Q: An arginine on one of the target's strands lies near a loop rich in aspartate. That site belongs to a Hedgehog/Intein (Hint) domain-containing protein from Rhodobacterales, perhaps shown as a single domain, and the binder is an antibody Fv.

Target: MINPFEGRAAPLSGPARDLLPITPDDNTDLSTVAVALFVETGGTVSFVTVAGETRSVSIGDFSILPVGVMRVLSTGTTASGLHGFLI

Starting design: VH: QVQLQQSGPELVRPGVSVKISCKGSGYTFTSYFMHWVKQSHAESLEWIGVIVPAIKASNYNQKFKDKATMTVDISSSTAYLELARLTSEDSAIYYCARLNLRLNGFDYWGQGTLVTVSS VL: DIVMTQTPKFLLVSAGDKVTITCKASQSISNYLTWYQQKPGQSPKLLIYYASNRFTGVPDRFTGSGYGTDFTFTISTVQAEDLAVYFCQQQYQNPLTFGGGTKVEIK

This is the structural model for those sequences.
Amino acid sequence: MINPFEGRAAPLSGPARDLLPITPDDNTDLSTVAVALFVETGGTVSFVTVAGETRSVSIGDFSILPVGVMRVLSTGTTASGLHGFLI
Amino acid sequence: QVQLQQSGPELVRPGVSVKISCKGSGYTFTSYFMHWVKQSHAESLEWIGVIVPAIKASNYNQKFKDKATMTVDISSSTAYLELARLTSEDSAIYYCARLNLRLNGFDYWGQGTLVTVSS
Amino acid sequence: DIVMTQTPKFLLVSAGDKVTITCKASQSISNYLTWYQQKPGQSPKLLIYYASNRFTGVPDRFTGSGYGTDFTFTISTVQAEDLAVYFCQQQYQNPLTFGGGTKVEIK
């Protein structure tokens, strides 16, 4: 089996190496910065961006939000099934 | 020169409400979370909750959910704490404190607002 | 709720002494622990964040250490101006909780 990720630095614009579930939490950063979020069940998502700004957006079911995220807040988040794309 | 300026002391009767203000200056108000803390005596600090001005959303300590209401006015860079149906147990100093997300700590505090509930 | 147990409650020391305060969490909080100083008649002030990092302008006689459940705060050579109540606080899980405080007096 050939692994195209092996021995390469991952670009920010390419496929992620992994997708990990996120539990929203006001107090802890994600273990690594997510390059995008996946949302299974839509609603409001509130998060702190890599720019250090707090944002809240409405998003639909099975949707991807392509923004660098440091923290996903429990306060102000009604969406569920959140996952972070990791490089 | 970051400053959190709170409203002055309150002397109130049991059963009424009080609304404390906390005006932030010297920083971008919507870039930080505002927390409220109760100090009943010198060695008793209790977290009341957090309000996130950028999104106008709040999270309360369960202990205070029926007592406290936090709001903000972004145009005046002011946070508010309203305390309802006051009893003698609500007599305390109330602080606003700014959360610095990079430090995960309260880097600046207001001077405190003394609330005294007398019968 | 995460209980923060802070010891001792009171210290009477001489200027130049070393002060050690401990703080134990009822469950792991990683390094999400802050230390505050509250001088008489003042609001609390941030000293140490993420267990061991000094906040801007905090003298290097103030140090913190620990991870998980056991945390230590030290004043290497206490000065008269360090008379205060010191608090630990966990910043890991809501509701945020404080230790019971340590009153440090200088004789």

How does the Fv sit?

A: Every structure and outcome here is predicted by computation, with nothing measured at the bench. Numbering is sequential along each chain. VH covers the target's strands at Val48, Thr54, Ser56 and Leu73, and reaches Arg71 and loop residue Thr75. VL meets the target loop carrying Asp26, Asn27 and Thr28.

Q: What does VL Gln91Gly do in CDR-L3?

A: It ranks better and becomes the best design so far. Either residue only grazes target Asn27, and VH Asn104 loses its hydrogen bonds to target Arg71 and the Asn27 backbone. The contacts don't explain the gain.

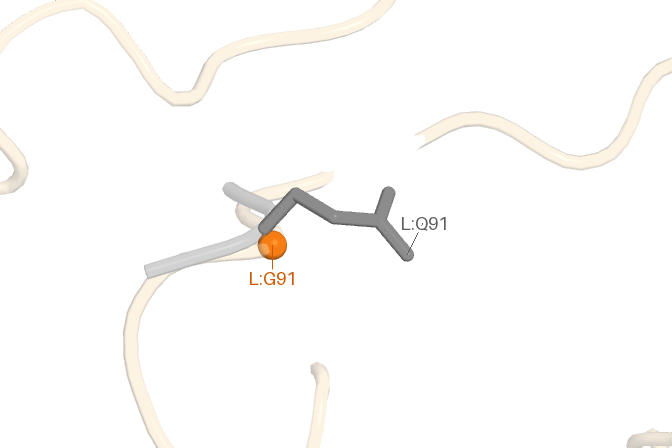
VL Gln91Gly, with no target residue near enough to draw; close-ups show old side chains in gray, new ones in orange and target residues in blue. Throughout, dashed lines are the polar contacts of just the one model drawn; some don't hold up in repeat predictions, and the text doesn't count them.

Q: What about VH Ser58Thr and Arg102Asp with VL Tyr32Arg?

A: That design ranks worse. In CDR-H3, Arg102 forms a salt bridge with target Asp29, despite lying near the positive Arg71, whereas Asp102 finds no stable partner. VH Leu101 also leaves target Val48. In CDR-L1, Arg32 keeps tyrosine's packing on target Thr28 and adds hydrogen bonds to it and the Asn27 backbone. Position 58 stays peripheral. The charge reversal may cost, but it isn't isolated.

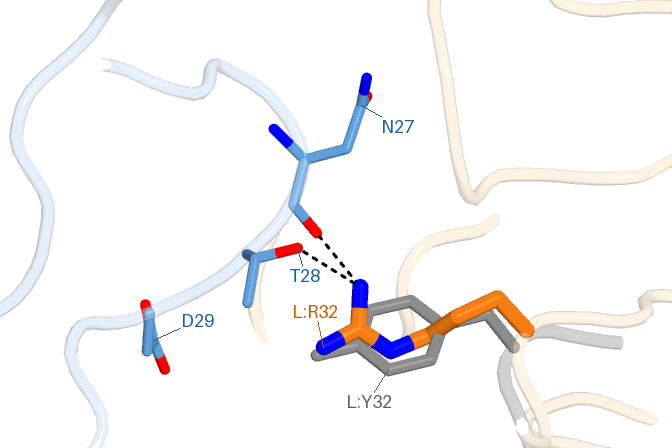
VL Tyr32Arg beside target Asn27, Thr28 and Asp29.

Q: And VH Val52Gln, in CDR-H2?

A: A large predicted loss. Valine lightly touches target Thr54 and Thr75, while glutamine hydrogen-bonds to Ser46 and Ser56. VH Phe33 shifts from target Thr54 to Thr75, Ile55 trades Arg55 for Gly76, and Leu101 leaves Val48. The new bonds seem to come at the expense of the surrounding fit.

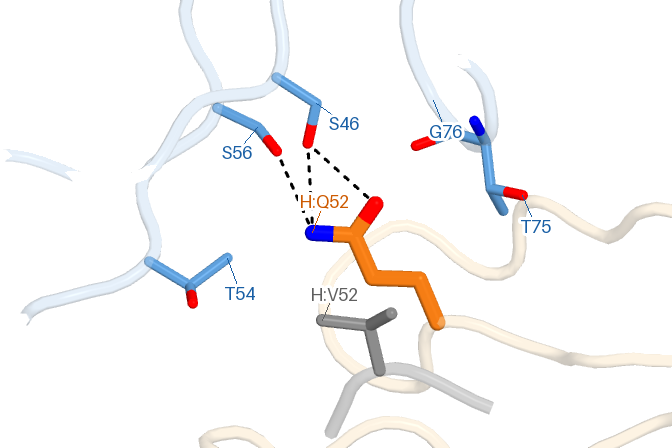
VH Val52Gln among target Ser46, Thr54, Ser56 and Thr75.

Q: How does VH Phe33Asn fare in CDR-H1?

A: It underperforms badly in silico. Phenylalanine rests against target Thr54 and Leu73, and with asparagine no reliable binding pose emerges. A small polar side chain probably cannot cover that partly nonpolar patch.

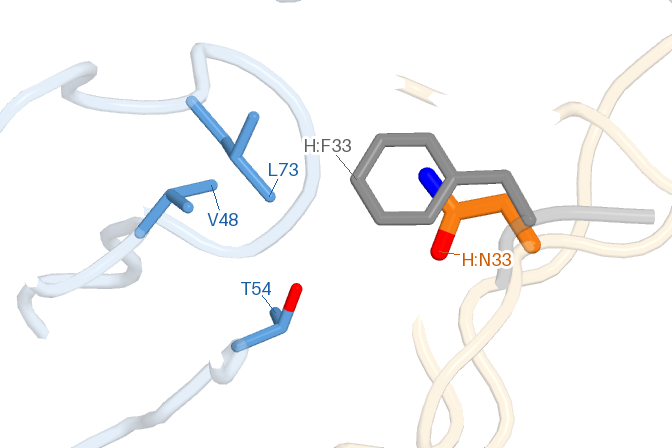
VH Phe33Asn with target Val48, Thr54 and Leu73.

Q: Suppose VH takes Phe33Gln, Ala57Leu and Ser58Tyr together?

A: The design ranks far worse, and its placement is uncertain. The ring on target Thr54 and Leu73 is gone, and larger residues replace Ala57, which lies against Thr75, and Ser58, which skims it. Losing the ring might suffice, though the effects can't be separated.

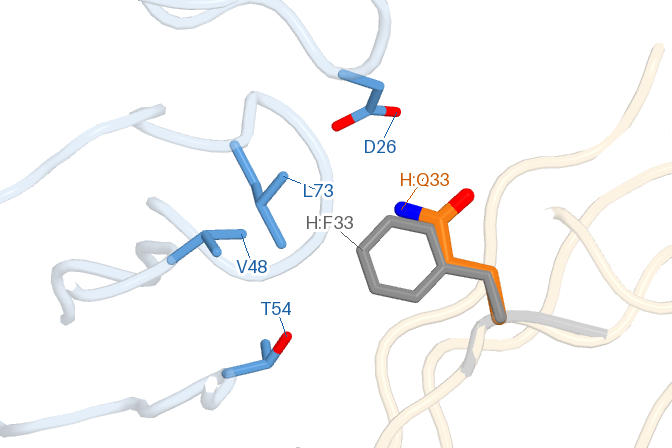
VH Phe33Gln laid onto the earlier design's pose, near target Asp26, Val48, Thr54 and Leu73.

Q: What happens with VH Val52His?

A: The predicted loss is large. Histidine presses on target Thr54 more than valine does, but VH Phe33 loses Thr54, Ile55 loses Arg55 and Asn59 loses Thr75. Like glutamine, this larger polar residue appears to unsettle its neighbors.

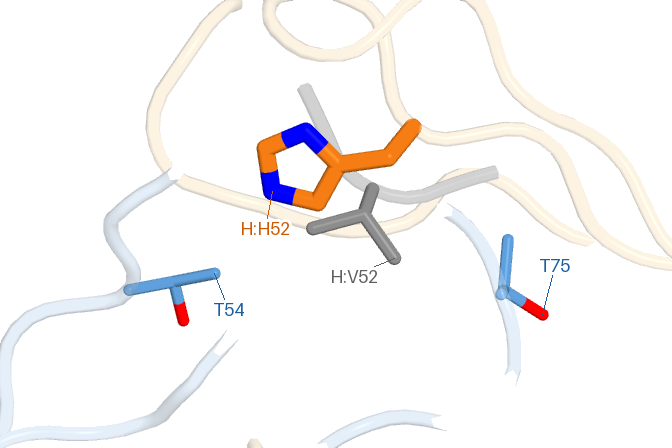
VH Val52His beside target Thr54 and Thr75.

Q: And VH Ser58Gly?

A: The ranking is essentially level, so serine stays. Both residues only brush target Thr75. VH Ser31 gains a hydrogen bond to target Glu53, while Asn59 stops packing on Thr75. The serine side chain seems to contribute little.

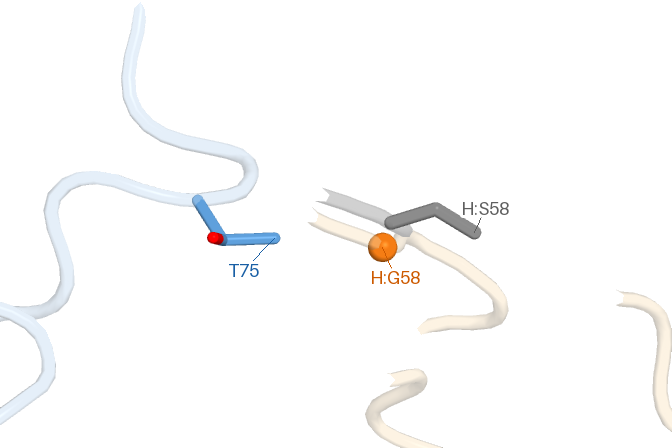
VH Ser58Gly near target Thr75.

Q: What of VH Ala57Tyr and Arg102Leu with VL Tyr92Asp?

A: They rank far worse, with no dependable pose. Tyrosine adds bulk where alanine meets target Thr75, and leucine cannot form the salt bridge to Asp29. Aspartate replaces a ring that skirts target Asp25, Asn27 and Thr28, putting negative charge by an acidic loop. Any of these could contribute.

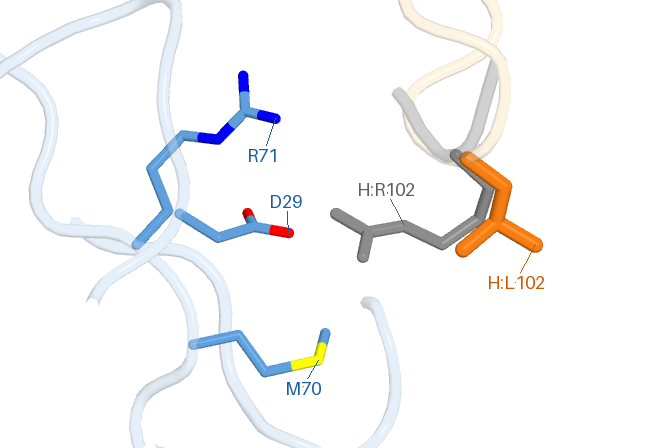
VH Arg102Leu laid onto the earlier design's pose, near target Asp29, Met70 and Arg71.

Q: How about VH Ser58Asp with VL Tyr32Phe and Tyr92Asp?

A: This design underperforms in silico. Phe32 packs on target Thr28 as tyrosine does, and Asp58 remains at the fringe of Thr75. Asp92 loses the light touch on Thr28 and stays near target Asp25 and Asn27. Charge repulsion is plausible but unproven.

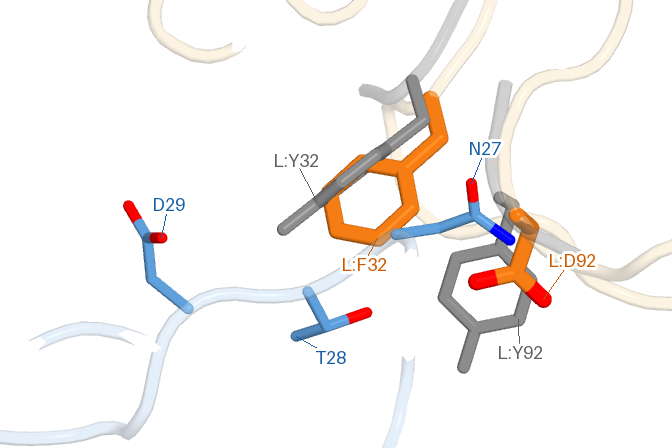
VL Tyr32Phe and Tyr92Asp beside target Asn27, Thr28 and Asp29.

Q: What does VH Phe33Trp do?

A: It brings a predicted gain and is carried forward. Tryptophan keeps the packing on target Leu73 and hydrogen-bonds to Thr54, where phenylalanine only packs. Hydrogen bonds also appear from VH Ser31 to target Glu53 and from Asn59 to Thr75. Indole offers both a broad nonpolar face and an NH donor, which likely suits a leucine beside a threonine.

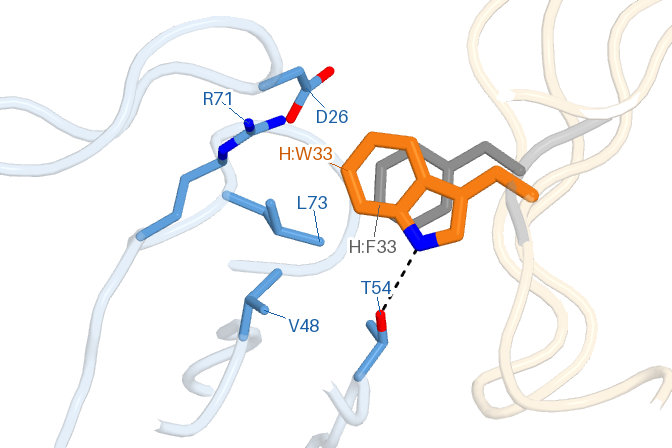
VH Phe33Trp with target Asp26, Val48, Thr54, Arg71 and Leu73.

Q: And VH Trp33Gln and Asn59Arg with VL Asn94Gly?

A: The design ranks far below the best design so far and has no trustworthy pose. It replaces the tryptophan on target Thr54 and Leu73, the asparagine bonded to Thr75, and the CDR-L3 asparagine bonded to Asp26 and Asn27. The result fits a need for a ring at VH 33, without showing what either asparagine is worth.

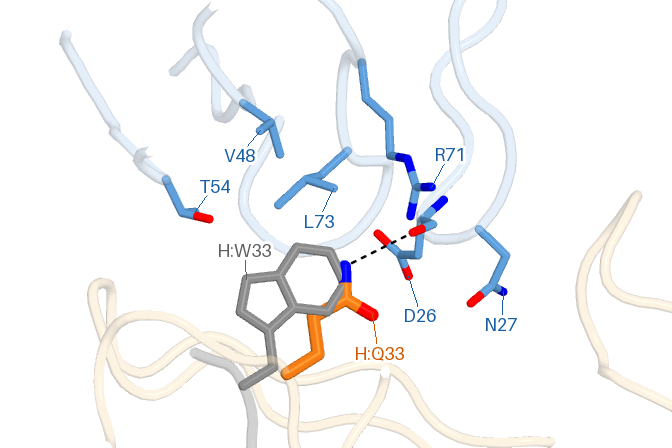
VH Trp33Gln with target Asp26, Asn27, Thr54 and Leu73.

Q: What follows from VH Val50Leu and Val52Ile with VL Tyr32Lys?

A: The combination outperforms the best design so far in silico and takes its place. Leu50 just reaches target Asp26 and Thr75, where valine has no lasting contact. Ile52 extends valine's packing on Thr54 to Thr75, perhaps because it is larger yet still branched and nonpolar. Lys32 swaps packing on target Thr28 for hydrogen bonds to it and the Asn27 backbone.

Meanwhile VH Ala54 eases off target Thr54, VL Tyr92 eases off Thr28, and VH Asn59 loses its hydrogen bond to Thr75. No single replacement earns the credit, especially since Arg32 makes the same bonds in a design that ranks worse.

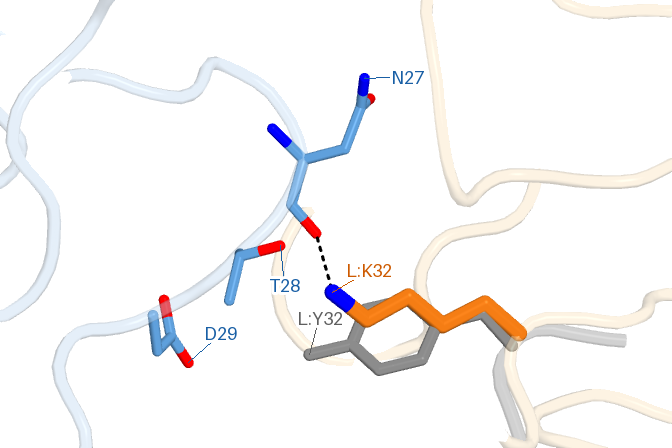
VL Tyr32Lys beside target Asn27, Thr28 and Asp29.

Q: How does VL Gly91Ala compare?

A: It ranks about the same, and glycine is kept. Both barely reach target Asn27. VH Asn104 regains its hydrogen bonds to target Arg71 and the Asn27 backbone, while Arg102 moves away from Asp29 and Arg71. CDR-H3 may have two comparable ways to settle.

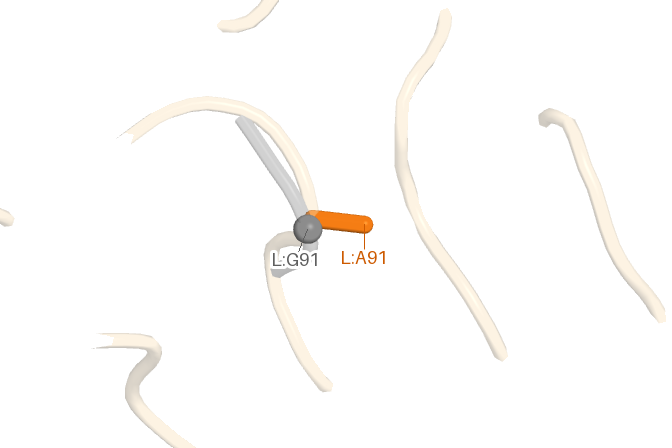
VL Gly91Ala, with no target residue near enough to draw.

Q: What about VH Ile55Tyr, in CDR-H2?

A: A predicted loss. Isoleucine lies across target Thr54, Arg55 and Ser56. Tyrosine keeps the latter pair and hydrogen-bonds to the Ser56 backbone, but gives up Thr54. VH Leu50 settles against target Thr75, and Arg102 loses its salt bridge. The branched side chain may simply fit this strand better.

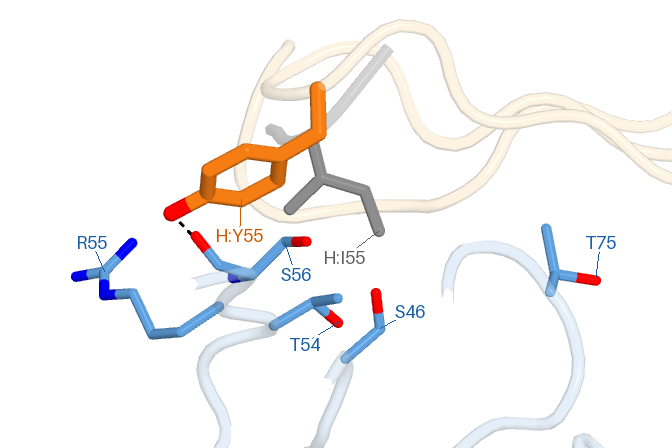
VH Ile55Tyr near target Ser46, Thr54, Arg55 and Ser56.

Q: And VH Ala57Tyr alone?

A: It ranks far worse. Tyrosine packs against target Thr75 and Gly76, which alanine only grazes, and VH Arg102 again loses Asp29. That bridge also disappears with VL Ala91 at no net cost, so it is a weak explanation. Crowding at the target loop is possible, but the contacts don't establish it.

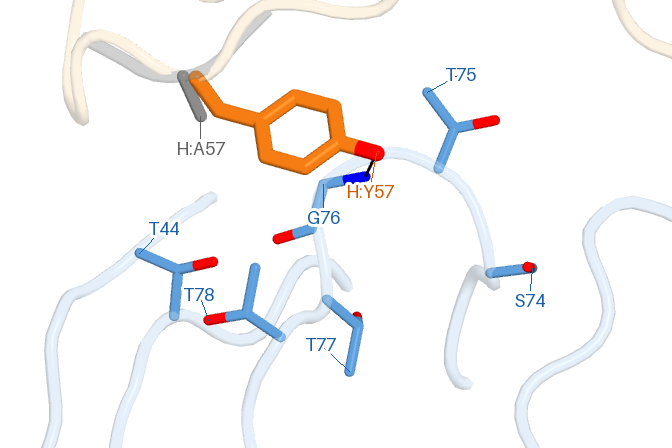
VH Ala57Tyr, with the old binder laid onto the new pose, near target Ser74, Thr75, Gly76 and Thr77.

Q: What do VH Thr30His and Ala54Ile with VL Gly91Leu give?

A: Together they underperform in silico. His30 loses threonine's faint contact with target Glu53, Ile54 packs on target Thr54 where alanine only skims it, and Leu91, like glycine, hardly meets Asn27. VH Ala57 closes on target Thr75, while Arg102 loses its salt bridge. The cause can't be assigned to one replacement.

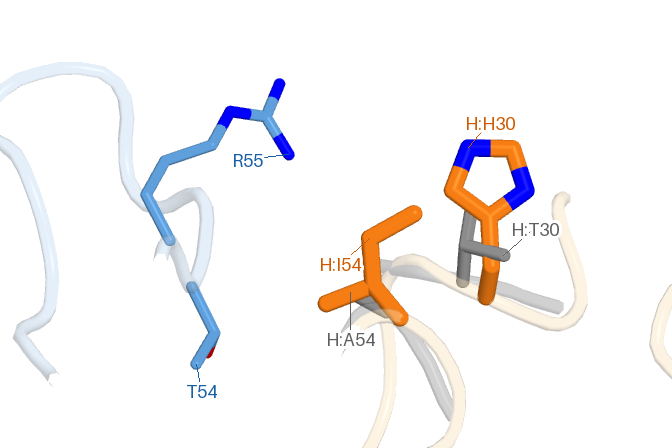
VH Ala54Ile and Thr30His beside target Thr54 and Arg55.

Q: Which design is best overall?

A: The one carrying VH Phe33Trp, Val50Leu and Val52Ile with VL Tyr32Lys and Gln91Gly. It ranks far better than the start, and its interface is predicted with confidence.

Final design: VH: QVQLQQSGPELVRPGVSVKISCKGSGYTFTSYWMHWVKQSHAESLEWIGLIIPAIKASNYNQKFKDKATMTVDISSSTAYLELARLTSEDSAIYYCARLNLRLNGFDYWGQGTLVTVSS VL: DIVMTQTPKFLLVSAGDKVTITCKASQSISNKLTWYQQKPGQSPKLLIYYASNRFTGVPDRFTGSGYGTDFTFTISTVQAEDLAVYFCQQGYQNPLTFGGGTKVEIK

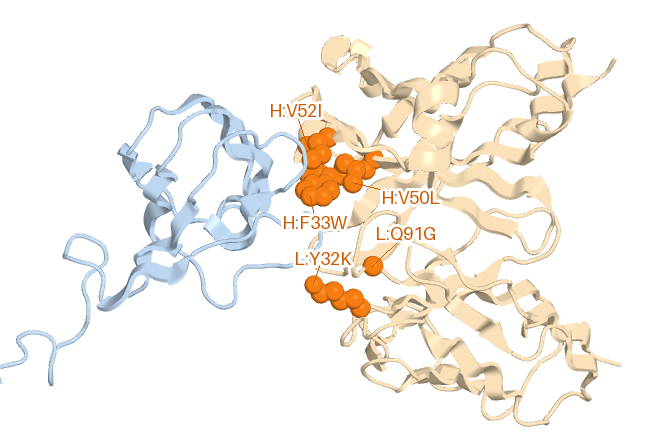
The whole final complex, with the target pale blue, the binder pale orange and side chains that differ from the start as orange spheres.

Q: What does this target want from a binder?

A: The predictions favor an aromatic ring at VH 33, with tryptophan the best tried, covering target Leu73 and hydrogen-bonding to Thr54. Around it they favor branched nonpolar residues: VH Ile52 on target Thr54 and Thr75, Ile55 along Thr54 to Ser56, and Leu101 on Val48. VH Asn59 rests on target Thr75, and Ser31 bonds to Glu53.

The target's acidic loop is met by hydrogen-bond donors and positive charge, namely VL Lys32 and Asn94 and VH Arg102, though none is tested alone. VL 91 does well with glycine or alanine.

The predictions disfavor asparagine at VH 33, glutamine or histidine at VH 52, and tyrosine at VH 55 or 57. Glutamine at VH 33, aspartate at VL 92 and replacements of VH Arg102 are suspect, but appear only in combinations. An added hydrogen bond or more packing is no assurance of a predicted gain when neighboring contacts are lost.